# Minibinder recognition of a thioredoxin domain-containing protein

The target was a thioredoxin domain-containing protein from Betaproteobacteria, possibly a single domain of it.

Target sequence: MLGTAAALATAHWAGALAQPVSAAAEEAKAPPLPSLGSVLDVPRLTLLDGSVFDPARTQGQPLLVYWWSSTCPFCALQSPSMDKLWQSQKGRGLQMVALSIDKKPEDAVAYLKKKGYSFPAGWASPEWRKAFPKPKGLPITLLRGRDGKLLLAEKGQMFAEDVEAIAGLI

Starting minibinder: ERERERRRRARRRFRQFLRDLRETRREAARQGREVEVVRRRERRRDDDDDRDVEVLYARVPTDDGDGFELPPVEISGLQ

A model of the two together, with the target as the first chain:
Amino acid sequence: MLGTAAALATAHWAGALAQPVSAAAEEAKAPPLPSLGSVLDVPRLTLLDGSVFDPARTQGQPLLVYWWSSTCPFCALQSPSMDKLWQSQKGRGLQMVALSIDKKPEDAVAYLKKKGYSFPAGWASPEWRKAFPKPKGLPITLLRGRDGKLLLAEKGQMFAEDVEAIAGLI
Amino acid sequence: ERERERRRRARRRFRQFLRDLRETRREAARQGREVEVVRRRERRRDDDDDRDVEVLYARVPTDDGDGFELPPVEISGLQ
């Protein structure tokens, strides 16, 4: 009967809409940048191309996490070198998930298509971010080593030479 | 020699900061936003030296609190 499935879907959507956290309130609750050496667990995420980022498949491999948005001017300067890094290191085991905080996922999709970036990208919806809260600021770059521990945590744009140097940490 | 290398690196990074700032101002202006440049003092720790340095960084505040930042660049000792 439609009632059970519709009620669950309706309750799911109504729950998400009934208690929207304002941008100001979310900023007040933003976590600090994670500490080097801490464990970094990234939840499962359906990527913008329809594929799945599965954290279990990243075990034992370096993982690059990159928070961005299509309207972030400093991200526009960093993303080309992030894409170069992805291209050069993916065949050597680098895993990556680029997390868009665009309010509408369509803006992230259009931006990636316009720029031609190839790195794995997903939409970090407000709901998804309850499980993986974003520190304040953009861009944010995190590198988790093969042992699951954080090797690099940067808030704000990295220069291209600094992004290139990440390859030496992998 | 370490001081000379440090100054050379700082000058290169400052030039990159200025290039990126110009580009960022153009993009921010297209969005109706302004770039704020901030000077602050930082304690810089090298292998065997502690020192206070002045840095510049740039940020673009946003209404949703997810502001944007360029990395700070050291300006102490630049000319």

All structures and binding effects described here were predicted by computation, and none is an experimental result.

## The binder's first helix and third strand

Round 1 made the mutation Asp20→Leu in the binder's first helix, where the aspartate lay against target Leu77 and formed a hydrogen bond with target Gln157. The variant was inferior by the score, and the starting design remained the template for further mutation. No binding arrangement could be assigned with confidence. A leucine side chain cannot form hydrogen bonds, so loss of the link to Gln157 was a plausible cause.

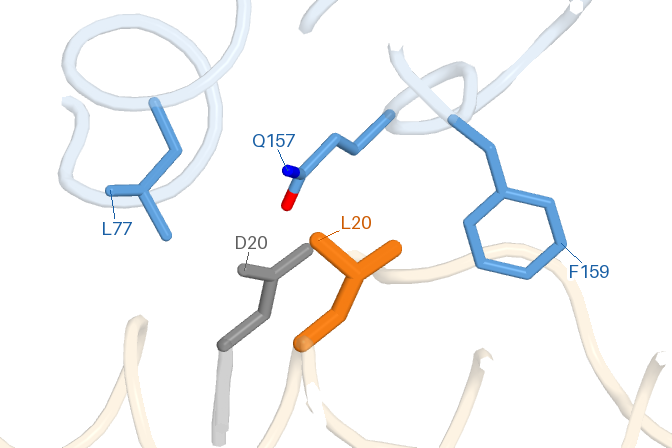
Binder Asp20→Leu, with the old side chain in gray, the new one in orange, and target Leu77, Gln157 and Phe159 in blue. Each close-up shows one of several predicted models, with close polar atoms joined by dashes; only those that persist from model to model count as bonds in the text.

Round 2 introduced Phe68→Gln in the third strand, replacing a ring that touched target Thr71, Cys72, Pro73, Phe74 and Leu138. Predicted affinity was higher, and the variant became the template. The glutamine stayed against Cys72, Phe74 and Leu138 but no longer reached Thr71 or Pro73. A slimmer, flexible side chain may have fitted this spot with less strain, although the contacts alone did not explain the gain.

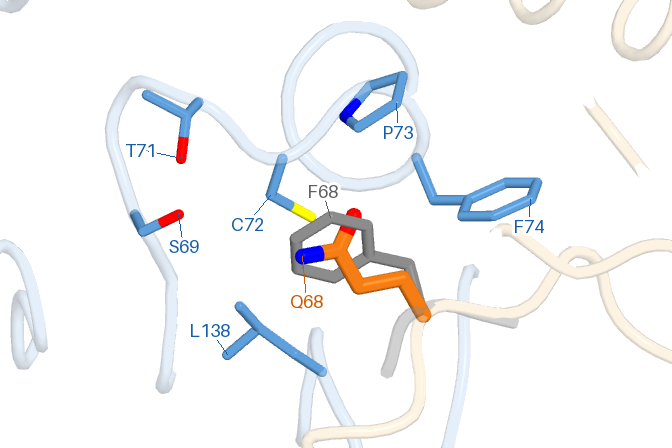
Binder Phe68→Gln beside target Thr71, Cys72, Pro73, Phe74 and Leu138.

In round 3, Glu27→Lys reversed the charge of a binder helix residue resting on target Pro73 and Ala76. This design was predicted to bind far more weakly than the template and was dropped. Its position on the target was uncertain. Neither of the glutamate's partners was charged, so the cause may have lain within the arginine-rich binder, where another positive charge could have unsettled the helix.

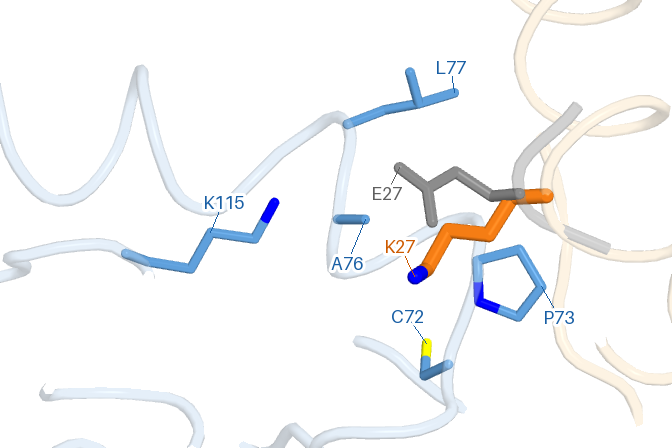
Binder Glu27→Lys with target Pro73, Ala76, Leu77 and Lys115.

Round 4 tested Phe17→Val, at a helix position that only grazed target Phe159. By the score the variant was far inferior, and it was discarded. No reliable complex emerged. So slight a contact hardly accounted for so large a loss, which suggested that the ring supported the binder's own fold. Valine is both smaller and less favorable in a helix.

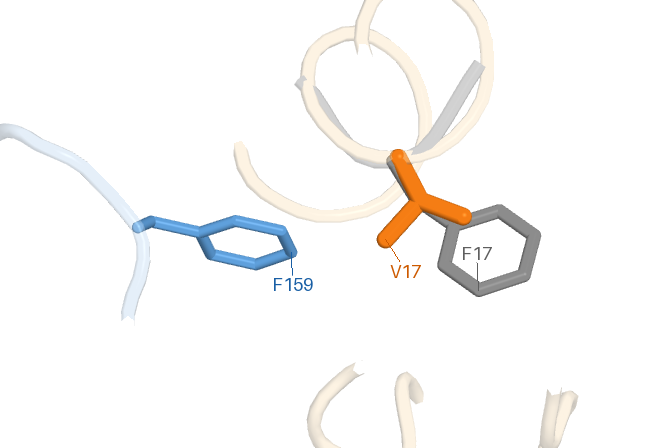
Binder Phe17→Val near target Phe159, with the variant superimposed on the template's pose.

## The paired strand and its neighboring loops

Round 5 made Gly67→Phe in the third strand, where the glycine formed a main-chain hydrogen bond with target Leu138. The variant was predicted to bind more tightly and was adopted as the template. The main-chain bond survived, and the new ring leaned on target Lys155. The binder also shifted, bringing its Asp66 against target Lys136. An aromatic ring can cover the hydrocarbon stem of a lysine, and this added packing probably contributed.

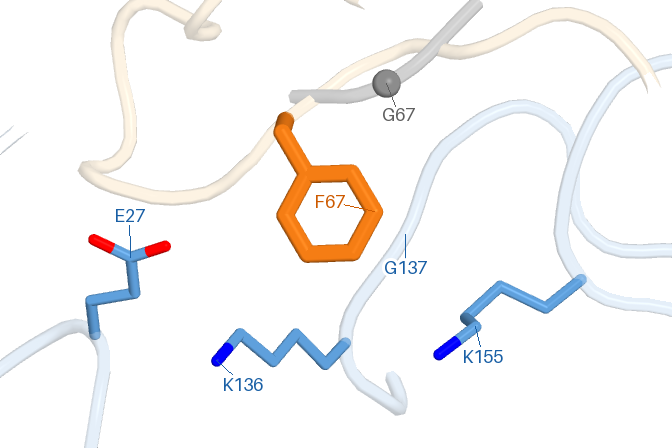
Binder Gly67→Phe among target Glu27, Lys136, Gly137 and Lys155.

Round 6 combined Arg40→Val/Arg59→Trp/Asp63→Trp/Leu70→Val. In the template, Arg40 had no persistent target contact, Arg59 brushed target Ala7 and Phe74, Asp63 brushed target Lys103, and Leu70 sat against target Phe74 and Gln157. Predicted affinity was much lower, and none of the mutations was kept. The binder could not be placed with confidence. Exchanging charged residues for hydrophobic ones or shortening residue 70 might have done the damage, but their effects could not be separated.

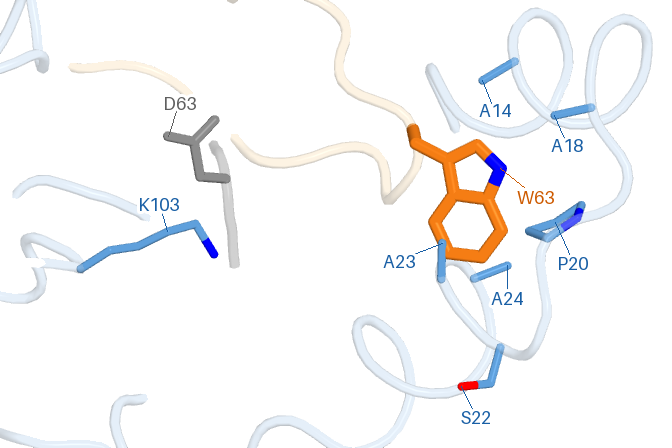
Binder Asp63→Trp, superimposed on the template's pose, near target Pro20, Ser22, Ala23 and Lys103.

In round 7, Val73→Ala trimmed a binder loop residue that touched target Phe159. The result was inferior by the score, so valine stayed. Alanine made no lasting contact with the target, and a lone methyl group was presumably too short to reach the ring. Binder Asp66 also ceased to lie near the like-charged target Glu27, but any relief was apparently insufficient.

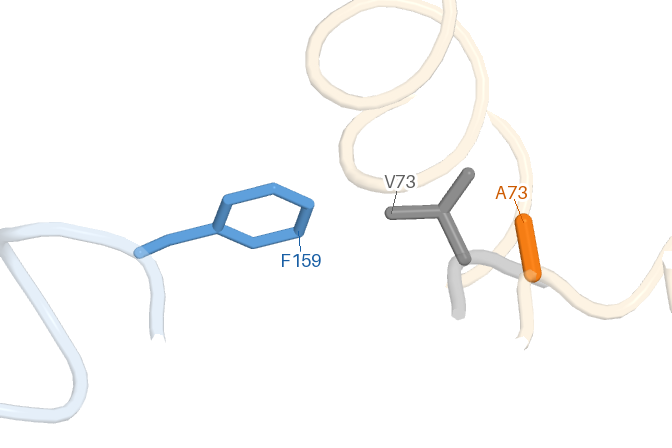
Binder Val73→Ala beside target Phe159.

Round 8 introduced Glu69→Tyr, at a strand residue whose main chain was hydrogen-bonded to those of target Leu138 and Gln157. Much weaker binding was predicted, and the template stood. The variant had no dependable binding mode. Tyrosine could in principle make the same main-chain bonds, so its bulky, rigid ring may have prevented the strand from seating.

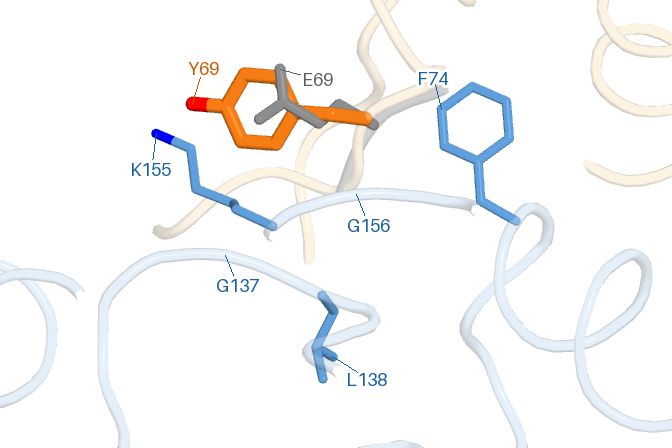
Binder Glu69→Tyr with target Phe74, Leu138, Lys155 and Gly156.

## Around target Gln157 and Phe159

Round 9 tried Asp20→Asn in the binder helix. The aspartate at this stage touched target Leu77 and Phe159 and was hydrogen-bonded to target Gln157. Predicted affinity was lower, and the mutation was rejected. Of those contacts, asparagine kept only Phe159. New packing appeared around target Pro73, Phe74 and Ala76, but binder Arg13 lost its salt bridge to target Glu161 and binder Val73 left Phe159. As with leucine, the missing bond to Gln157 offered a likely explanation, even though an amide is capable of hydrogen bonding.

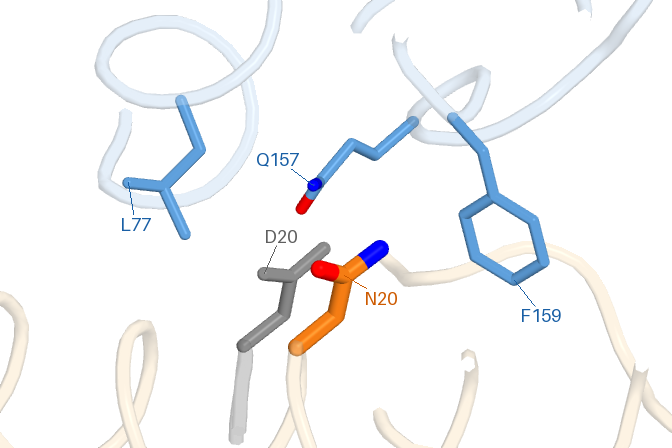
Binder Asp20→Asn with target Leu77, Gln157 and Phe159.

In round 10, Glu69→Arg reversed the charge of the strand residue paired with target Leu138 and Gln157. The variant was about level with the template by the score and was not carried forward. Arginine preserved the main-chain bonds to both partners. Taken with the tyrosine result, this suggested that the position accepted a long, flexible side chain of either charge.

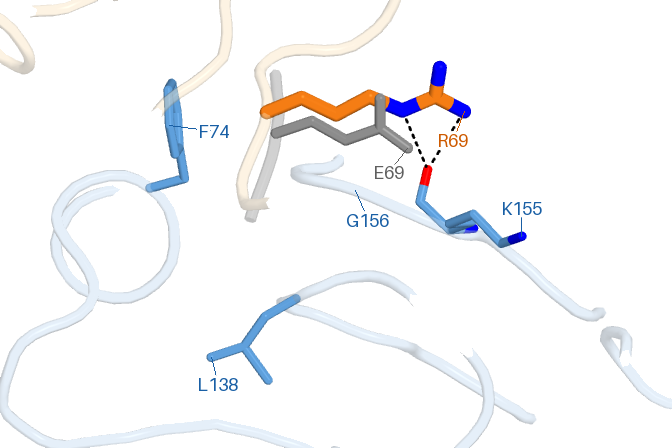
Binder Glu69→Arg with target Phe74, Leu138, Lys155 and Gly156.

Round 11 made Phe17→His, again replacing the binder ring that lightly touched target Phe159. The design was predicted to bind far more weakly, and phenylalanine was retained. No trustworthy complex was obtained. Since neither a polar ring nor the small, nonpolar valine served, the position seemed to need both bulk and hydrophobicity, perhaps for packing within the binder.

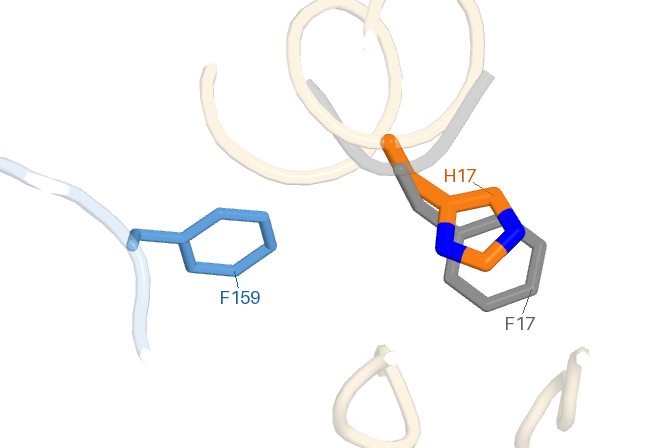
Binder Phe17→His near target Phe159.

Round 12 brought together Glu23→Gln/Asp66→Ile/Gln68→Glu/Val73→Ala. Binder Glu23 rested on target Leu77, Gln68 on target Cys72, Phe74 and Leu138, and Val73 on target Phe159. Binder Asp66 formed a salt bridge with the target's Lys134, touched its Lys136, bonded to its Gly137 backbone and lay near its Glu27. The combination was inferior by the score and was set aside. Residues 23 and 68 kept their partners. Ile66 touched target Glu27, Lys134 and Gly137 without the polar bonds, and Ala73 lost hold of Phe159. Val73→Ala had been unfavorable alone and probably contributed, while the other mutations' shares remained unknown.

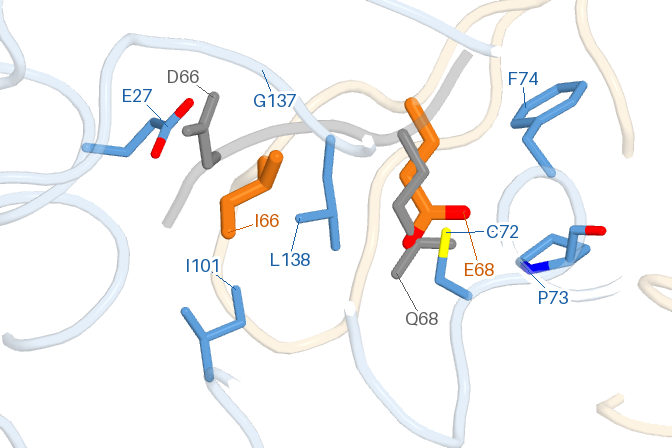
Binder Gln68→Glu and Asp66→Ile with target Glu27, Cys72, Phe74, Gly137 and Leu138.

## Along target Glu154 to Asp162

Round 13 introduced Pro71→Arg in the loop after the third strand, where the proline lay against target Gln157 and Phe159. Predicted affinity was far higher, making this variant the template. The arginine ran along target Glu154 and Gly156, formed salt bridges with target Glu154 and Asp162, and made a main-chain hydrogen bond with Gln157. The gain probably came from matching this acidic patch with a positive charge, and perhaps from freeing a backbone that proline had constrained and left without an amide hydrogen. Elsewhere, binder Phe17, Ala28 and Val35 settled against target Phe159, Pro73 and Phe74, respectively, while binder Asp20 and Val73 drew away from Phe159.

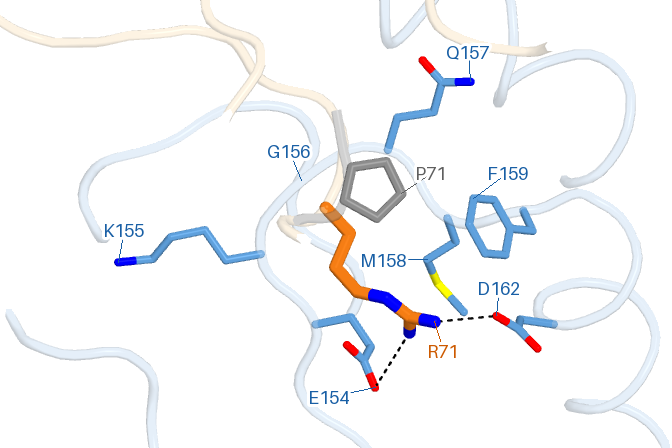
Binder Pro71→Arg with target Glu154, Gly156, Gln157, Phe159 and Asp162.

Round 14 combined Asp20→His/Phe67→Tyr/Glu69→Arg/Leu70→Met. In the template, Asp20 bonded to target Gln157, and Leu70 touched target Phe74 and Gln157. Besides their main-chain bonds, Phe67 lay on target Lys136, Gly137 and Lys155, and Glu69 on target Gly156. The variant was superior by the score, and all four mutations entered the template.

His20 kept the bond to Gln157 and also reached target Leu77 and Phe159. Tyr67 added a hydrogen bond to Lys155 and a contact with target Glu27. Arg69 formed a salt bridge with that glutamate, lay along Lys155 and bonded to its backbone, while Met70 touched only Phe74. Binder Tyr57 also engaged target Glu27, and binder Ala58 met Phe74, but the packing just gained by binder Phe17, Ala28 and Val35 was lost. The richer polar network may have been responsible. No single mutation could be credited, and Glu69→Arg alone had made little difference in an earlier template.

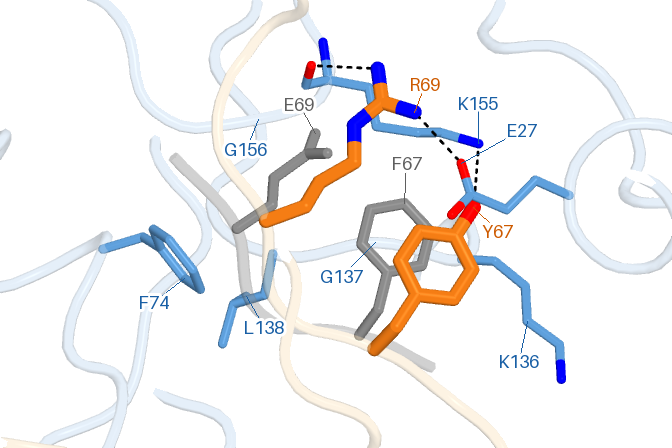
Binder Glu69→Arg and Phe67→Tyr near target Glu27, Lys136, Leu138 and Lys155, with the previous binder superimposed on the new pose.

## Beside target Leu138 and Leu77

Round 15 made Thr62→Leu in the binder's second strand, where the threonine had no consistent target contact. Predicted affinity was essentially unchanged, and the template was kept. The leucine reached target Leu138, and binder Asp64 gained a backbone hydrogen bond to target Lys136, but binder Arg33 lost its bond to the backbone of target Thr71. These changes may have offset one another.

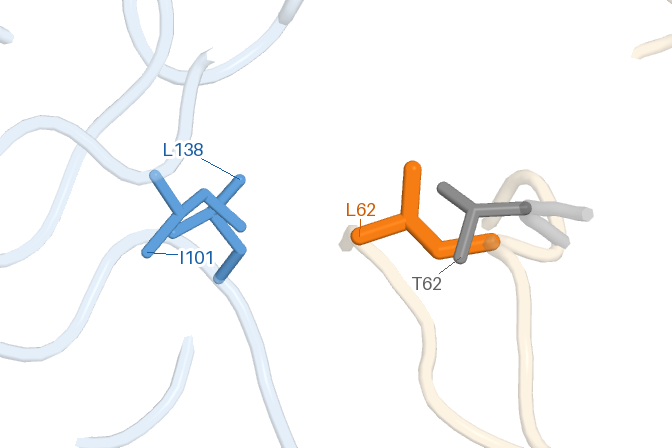
Binder Thr62→Leu beside target Ile101 and Leu138.

In round 16, Glu23→Ile replaced a binder helix residue lying against target Leu77. The variant was predicted to bind about as tightly as the template and was not adopted. Isoleucine touched the same leucine, while binder Arg71 lost its packing against target Asp162. The glutamate's hydrocarbon stem may already have supplied what this contact required.

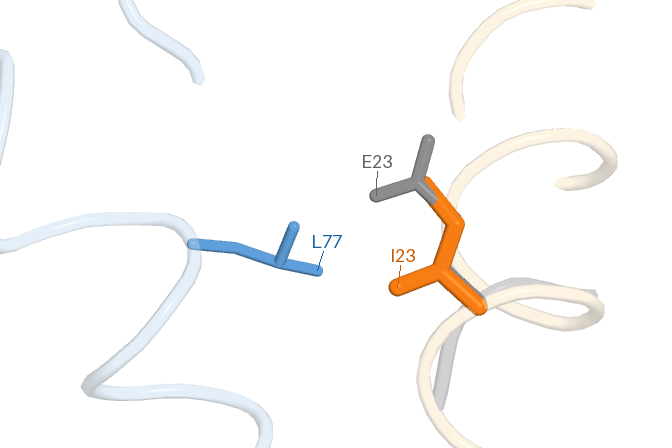
Binder Glu23→Ile beside target Leu77.

## The interface as a whole

The best design was the template from round 14. It differed from the start by Asp20→His/Gly67→Tyr/Phe68→Gln/Glu69→Arg/Leu70→Met/Pro71→Arg, was far superior to it by the score, and had a confidently predicted interface.

Final minibinder: ERERERRRRARRRFRQFLRHLRETRREAARQGREVEVVRRRERRRDDDDDRDVEVLYARVPTDDGDYQRMRPVEISGLQ

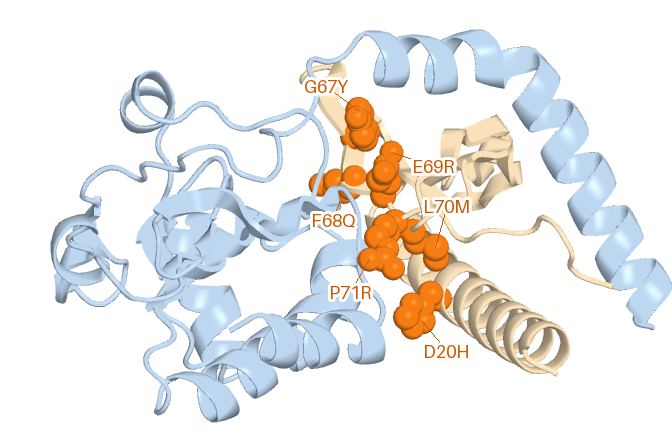
The whole final complex, with the target in pale blue, the binder in pale orange and the side chains that differ from the start as orange spheres.

The predictions favored a binder whose residues 67, 69 and 71 paired through the main chain with target Leu138 and Gln157. The clearest side-chain preference was for arginine at 71, facing target Glu154 and Asp162. An aromatic ring at 67 against target Lys155 was also favored, as was glutamine over phenylalanine at 68. Position 69 accepted a flexible, charged residue, and in the best design its arginine reached target Glu27.

Along the binder helix, the predictions favored phenylalanine at 17, a residue at 20 that held the hydrogen bond to target Gln157, and glutamate over lysine at 27. Binder Arg13 bridged target Glu161 and Asp162 in the best design but was never varied. Positions 23 and 62 tolerated hydrophobic replacements without benefit. The changes to avoid, on these predictions, were valine or histidine at 17, leucine or asparagine at 20, lysine at 27, tyrosine at 69, and alanine at 73, where valine could reach target Phe159.